# Shaping a minibinder against PasA

A tyrosine ends the chain of PasA, a protein from Cellvibrio, and offers its aromatic ring beside a largely helical binding site. Every structure and effect described here comes from computer prediction, and none is measured.

Target sequence, possibly one domain of the protein: MRSHLSLVNQKVSFASATLSLLENATEIGGGNSSLVQKALCESVLLHLYTAFHFYLRELADNNGIKNPAAIDSLPALVAGLNQLGKSPSEVVELQDLVAYQRGWLNSFLMQYERIFKSPAKKVEKKSFGTENFIELIDLTEQQEELLDMALNISSLQHWLNEFKSLVLRQRETGAEY

Starting binder: QKLTFTEEEVDKMTYPEALAALHAVRAAPPGALSPRQRRRQLRLLKRQLRKQIRPANKELANA

The two are predicted to dock like this:
Amino acid sequence: MRSHLSLVNQKVSFASATLSLLENATEIGGGNSSLVQKALCESVLLHLYTAFHFYLRELADNNGIKNPAAIDSLPALVAGLNQLGKSPSEVVELQDLVAYQRGWLNSFLMQYERIFKSPAKKVEKKSFGTENFIELIDLTEQQEELLDMALNISSLQHWLNEFKSLVLRQRETGAEY
Amino acid sequence: QKLTFTEEEVDKMTYPEALAALHAVRAAPPGALSPRQRRRQLRLLKRQLRKQIRPANKELANA
């Protein structure tokens, strides 16, 4: 039976392989290269998130949580550990990384969440200020464009490298055993 | 539940087996193992877990 540790490695390998395909797709060209590049970007992001998801379960395993399958988020992991009276340094570090809004882990997870975001809506019923509705929509659209541009090969490679470094470093300490 | 293992038995464990054994030793009531037995079992199992992690980390670094 595959361990969560083994699944983390597998999904990192999937992300890495898919990123190589994306790099090749930017060189090949063709009629649908932009669509393929976007699809591959999203696929790399999904594989890397899957690795992170299994890493939370690896940490759950290491700390004796009985039902790692119930661990589907960092808050769920923290809640499960609190029930055991534990606060391992590895998980505290993850909380700090996620809380740092300019950091790589926050940026990575935010881009993952955007995959599931519904399109922006025009209606703003709670506006109390003097600004018109069209200006609010325009600012939101500009922000979405900047976020779209931030999801690229360079960012994906950076997040992959940072995640690998994080996991390697935390596994080497072994303190949560 | 088995709580004492020889060094040879531990050396043959997979990562999940060693991890399950570790948690069983930690959860054992005070009378099930002497303090010396508990310390030795935890030391052997932690060593095995670290031994299993090394090749996994080499694989991850190369991914």

Replacements are always in the binder, and the partners they touch are in the target. Each mutant is made from, and compared with, the best design so far, called the working design.

## 1. Y15->W and N57->Q

Y15, in the binder's second helix, touches target L5 and hydrogen-bonds to N62. N57, in the third, meets target L168 and R171, hydrogen-bonding to the latter. Might this mutant be expected to bind more poorly?

No, it should bind better, and becomes the working design. W15 trades the N62 bond for contact with the terminal tyrosine, Y177. Q57 adds hydrogen bonds to E172 and the L168 backbone, plausibly through its longer reach. Either replacement could be responsible.

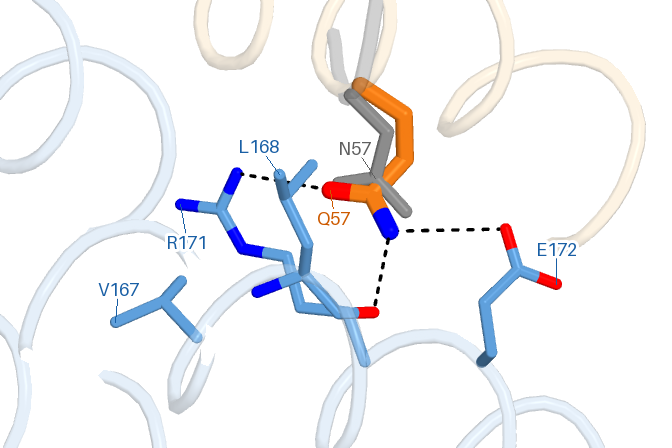
N57->Q near target L168, R171 and E172, with the old side chain gray, the new orange and the target blue. Dashes in these pictures mark polar contacts in a single prediction; the text counts only contacts that most of the models share.

## 2. L49->A and E59->Y

In the third helix, L49 rests on target Y177 and E59 hydrogen-bonds to N9. What happens to binding?

It is predicted to fall. A49 only grazes A175, while Y59 touches N9 and hydrogen-bonds to S13. Lost packing around Y177 may outweigh that new bond.

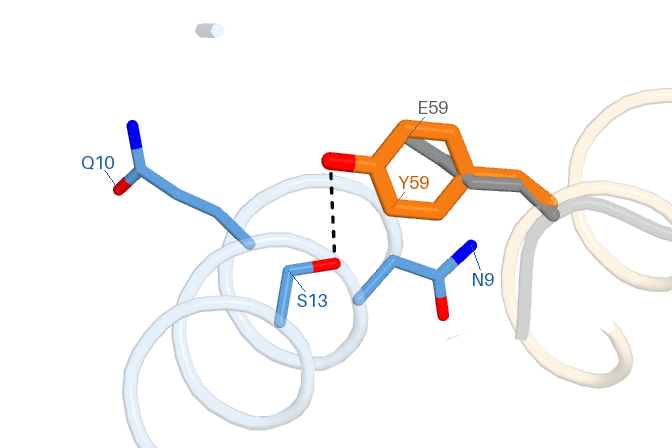
E59->Y near target N9, Q10 and S13.

## 3. W15->Y and L60->V

W15 touches target L5 and Y177. L60, late in the third helix, nestles among N9, V12, V167 and L168. Does this pair compromise binding?

Yes, as modelled. Y15 regains the N62 bond but leaves Y177. V60 picks up K164 but misses V12 and V167, suggesting that valine is too short, though both replacements may contribute.

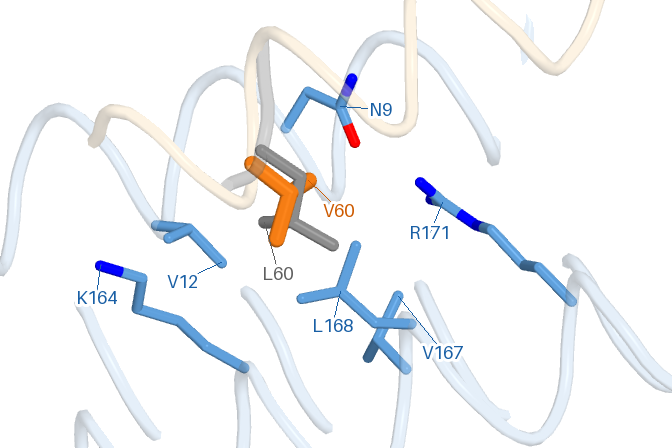
L60->V among target N9, V12, K164, V167 and L168.

## 4. P16->D and L60->E

P16, in the second helix, touches target S3, and L60 occupies its largely hydrophobic pocket. How, does binding change?

Predicted binding erodes sharply, and the binder cannot be placed reliably. Burying a charge among valines and leucine is a likely cost, though D16 may add its own.

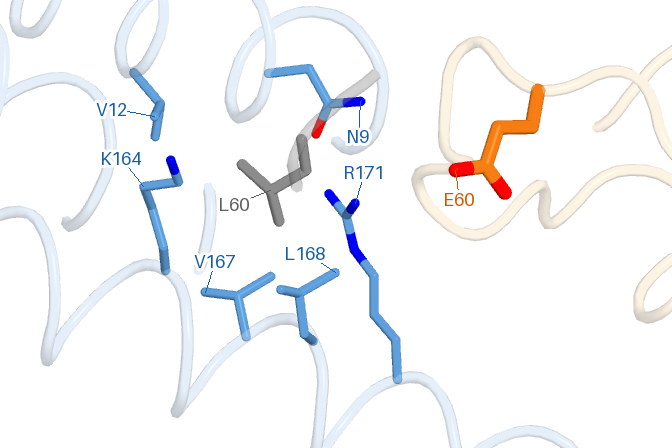
L60->E, laid onto the earlier pose, near target V12, V167 and L168.

## 5. W15->K and A56->S

W15 contacts target L5 and Y177, while A56, in the third helix, hydrogen-bonds through its backbone to N9. Might poorer binding be expected?

Yes, much poorer. K15 keeps only L5, and S56 retains the backbone bond. Binder L19 and H23 lose their hold on target D61, so the second helix may have shifted. Neither replacement can be singled out.

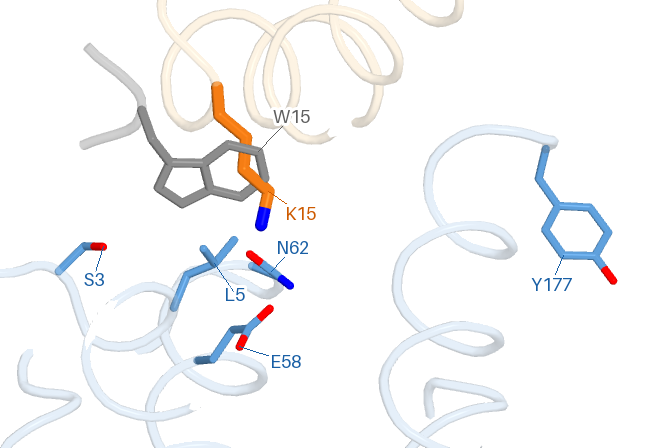
W15->K near target L5, N62 and Y177.

## 6. K12->R and W15->Q

K12, in the first helix, has no lasting partner, and W15 lies against target L5 and Y177. What happens to binding?

It likely goes up, and both replacements join the working design. R12 also lacks a partner, and Q15 keeps L5. Binder R50 gains contact with target Y177, and A56 with L5. Position 15 evidently needs no ring, but the credit cannot be divided.

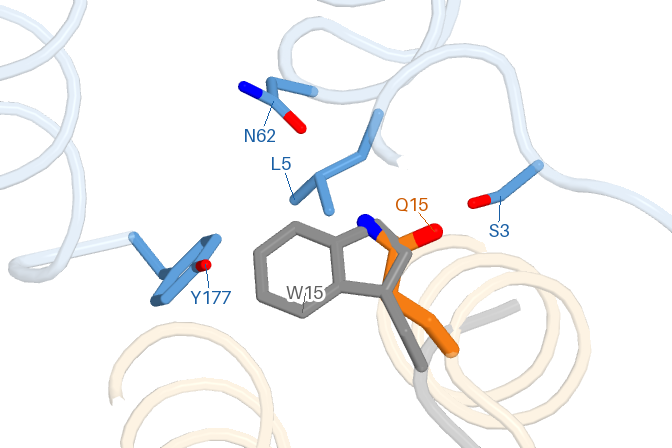
W15->Q near target S3, L5, N62 and Y177.

## 7. P55->K

P55 lies in the third helix without a steady target contact. Does lysine here compromise binding?

No, it is a predicted improvement and is carried forward. K55 has no steady partner either, so contacts do not explain the gain. Proline lacks the backbone hydrogen that helices use for bonding, and removing it may steady this stretch.

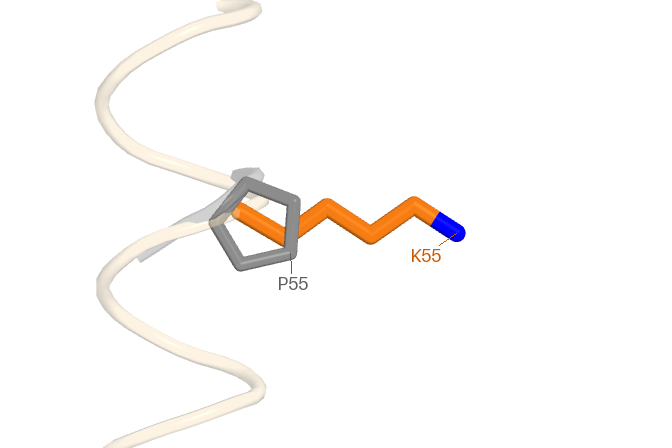
P55->K, with no target residue close enough to be drawn.

## 8. A56->G

A56 touches target L5 and makes a backbone hydrogen bond to N9. How does glycine change binding?

It erodes predicted binding. The bond survives, but the L5 contact goes. Alanine's methyl group probably supplies both packing and helix stability.

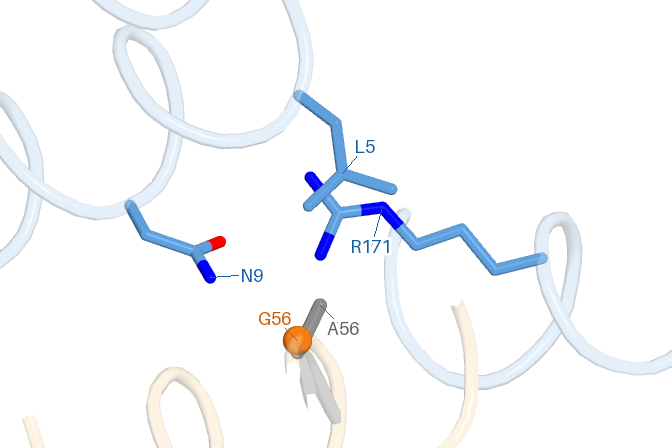
A56->G near target L5, N9 and R171.

## 9. H23->F and A63->P

H23, in the second helix, hydrogen-bonds to the target's D61 backbone and touches N63 and G64. The binder's last residue, A63, meets target S13. Might this mutant be expected to bind more poorly?

Yes, far more poorly. F23 keeps the packing but cannot make the hydrogen bond, and P63 leaves S13 to brush K164. Either loss could matter.

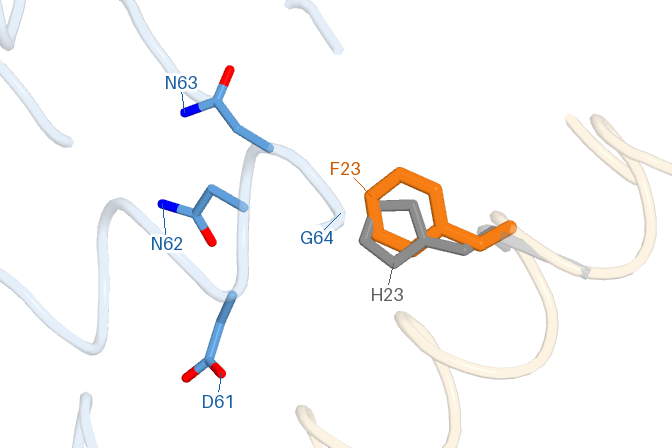
H23->F near target D61, N62, N63 and G64.

## 10. I53->T and Q57->N

I53, in the third helix, touches target L5. Q57 meets L168 and R171 and bonds to the L168 backbone. What happens to binding?

It likely stays about the same, and the working design stands. T53 leaves L5 for R171 and a hydrogen bond to Y177. N57 keeps its predecessor's contacts and adds a bond to R171. Polar gains may offset the lost packing.

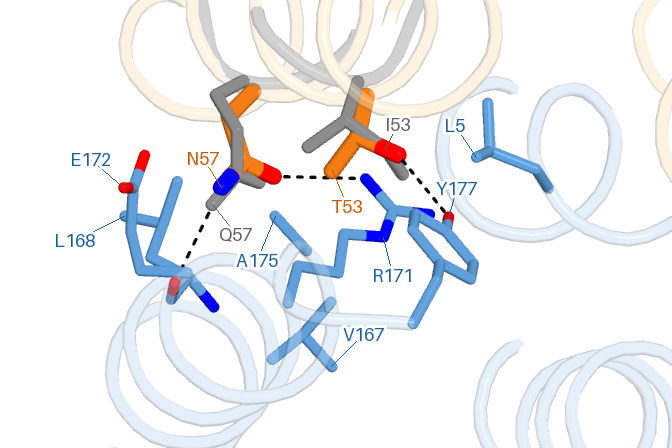
I53->T and Q57->N near target L5, L168, R171 and Y177.

## 11. R50->D and I53->L

R50, in the third helix, lies against target A175 and Y177 and bonds to the A175 backbone. I53 touches L5. Does this pair compromise binding?

Yes, severely in the prediction, which yields no trustworthy complex. Aspartate cannot donate arginine's hydrogen bond and may be repelled by target E172 and E176. Leucine's share is unknown.

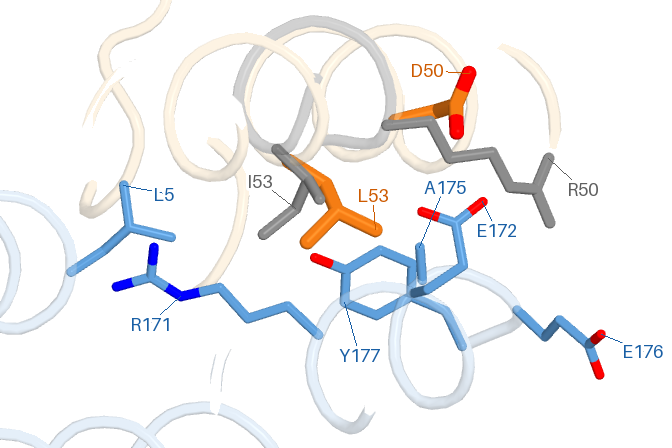
R50->D and I53->L, laid onto the earlier pose, near target L5, A175, E176 and Y177.

## 12. R26->Q and L60->R

R26, in the second helix, hydrogen-bonds to the target's Y177 backbone, and L60 fills the pocket by V12 and V167. How does binding change?

It is expected to weaken greatly, and no reliable pose emerges. As with glutamate, a charge at position 60 probably suits the pocket badly. The shorter Q26 might also miss the target's tail.

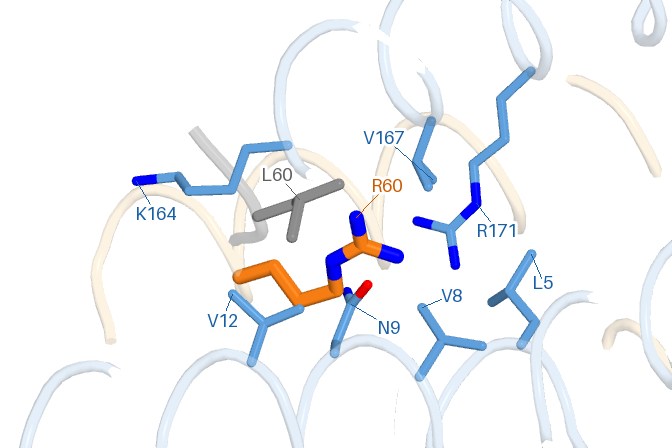
L60->R, laid onto the earlier pose, near target V12, K164, V167 and R171.

## 13. L49->A

L49, now replaced alone, rests on target Y177. Might poorer binding be expected?

Yes, by a wide margin. A49 still touches Y177, but binder L19 moves from target D61 to Y177, and H23 loses D61 and G64. Leucine's bulk may keep the second helix properly seated.

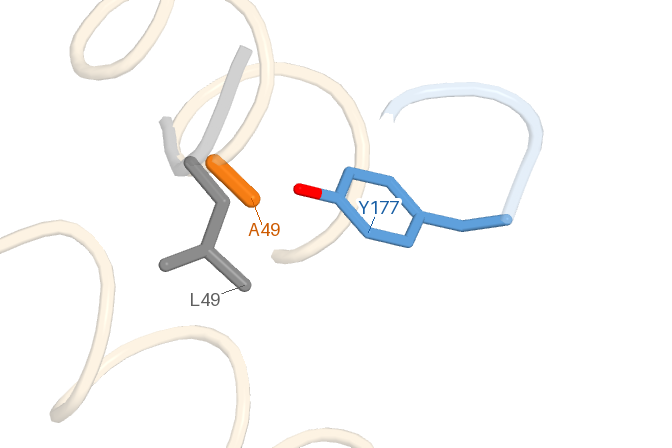
L49->A beside target Y177.

## 14. L60->Y

L60 sits among target N9, V12, V167 and L168. What happens to binding with tyrosine there?

It likely drops steeply, with no dependable placement of the binder. The ring and its hydroxyl may be too bulky and polar for this pocket.

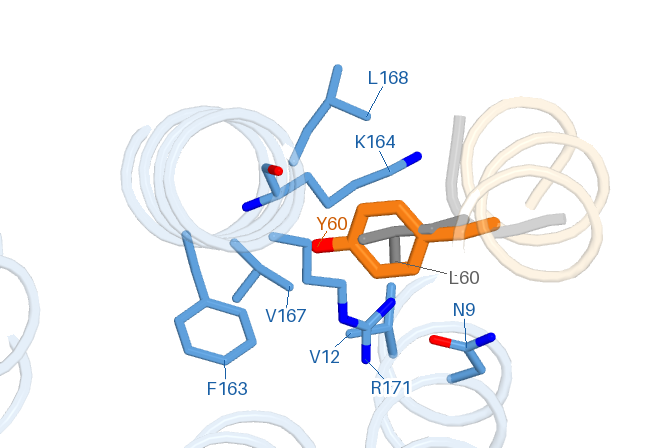
L60->Y among target N9, V12, V167 and L168.

## 15. L49->A and R50->T

Both old residues touch target Y177, and R50 also packs against and bonds to A175. Does this pair compromise binding?

Yes, a large loss is predicted. A49 keeps Y177, T50 hardly reaches it, and binder L19 and H23 again release target D61. Since L49->A alone is very costly, threonine's effect is unclear.

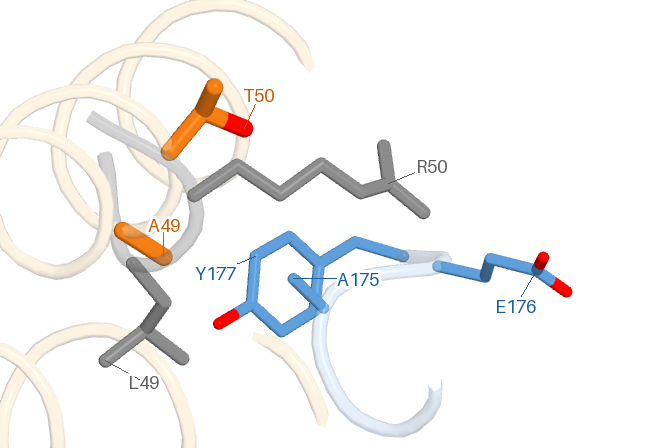
L49->A and R50->T near target A175, E176 and Y177.

## 16. I53->F

I53 leans on target L5. How does phenylalanine change binding?

It erodes modelled binding heavily. F53 leaves L5 for R171, E172, A175 and Y177, while binder R50 loses A175 and R26 switches its bond from Y177 to E176. Threonine was tolerated in mutant 10 despite also leaving L5, so crowding is the likelier problem.

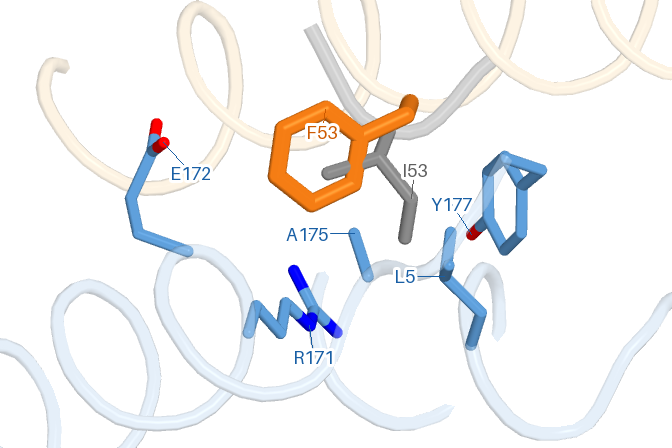
I53->F near target L5, R171, E172, A175 and Y177.

## 17. E59->K

E59 now only skims target N9. Might the lysine mutant be expected to bind more poorly?

Yes, poorer binding is expected. K59 skims N9 too, while binder R26 loses its bond to target Y177 and R50 its packing there. Local contacts offer no explanation.

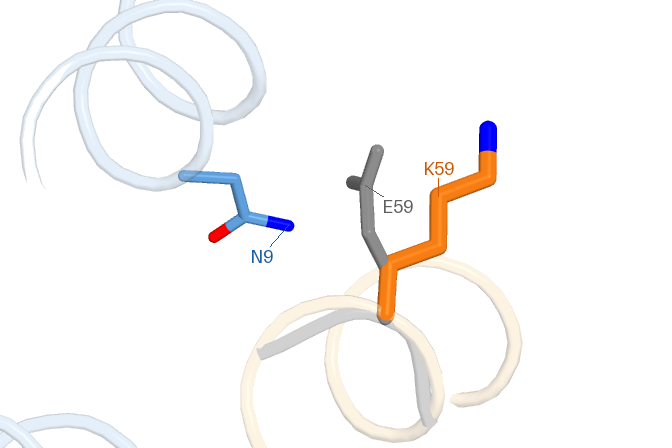
E59->K beside target N9.

## 18. L60->F

L60 contacts target N9, V12, V167 and L168. What happens to binding with phenylalanine there?

It likely falls a long way. F60 keeps those partners and adds K164, but binder A56 loses target L5. The ring may wedge the helix outward, so being hydrophobic seems insufficient without the right shape.

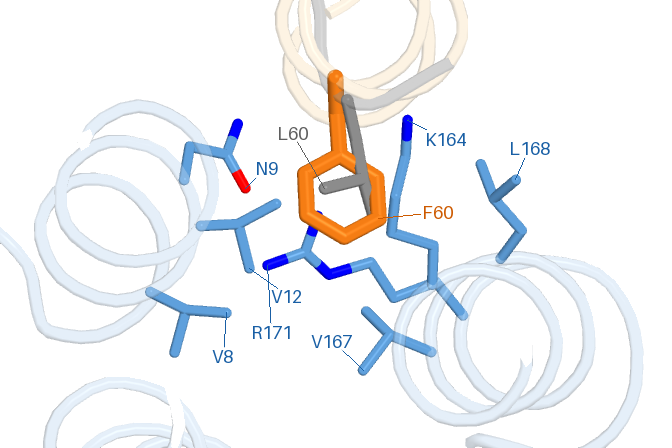
L60->F among target N9, V12, K164, V167 and L168.

## What this target wants

The best design is mutant 7, carrying K12->R, Y15->Q, P55->K and N57->Q. It is predicted to bind far better than the start, with a confidently modelled interface.

Final binder: QKLTFTEEEVDRMTQPEALAALHAVRAAPPGALSPRQRRRQLRLLKRQLRKQIRKAQKELANA

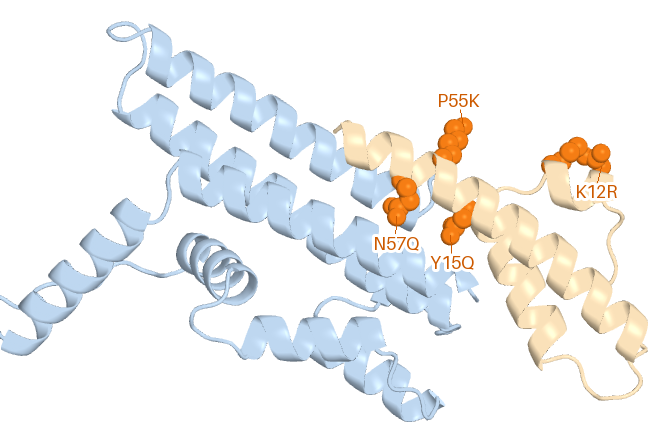
The final complex, with the target pale blue, the binder pale orange and side chains that differ from the start as orange spheres.

The predictions favor leucine at binder position 60, fitted among target N9, V12, V167 and L168. Around target Y177, they favor leucine at 49 and long hydrogen-bond donors, R26 and R50, that reach the target's backbone. Binder H23 supplies another backbone bond at target D61. These last three residues were only changed in pairs, so their individual importance is less certain.

Along the third helix, the models prefer a modest branched side chain at 53, alanine at 56 against target L5, an amide at 57 beside L168 and R171, and glutamate over lysine at 59. Glutamine serves at 15. They argue against proline at 55, glycine at 56, alanine at 49, phenylalanine at 53 and aromatic rings at 60, and probably against charged or shorter side chains at 60 as well.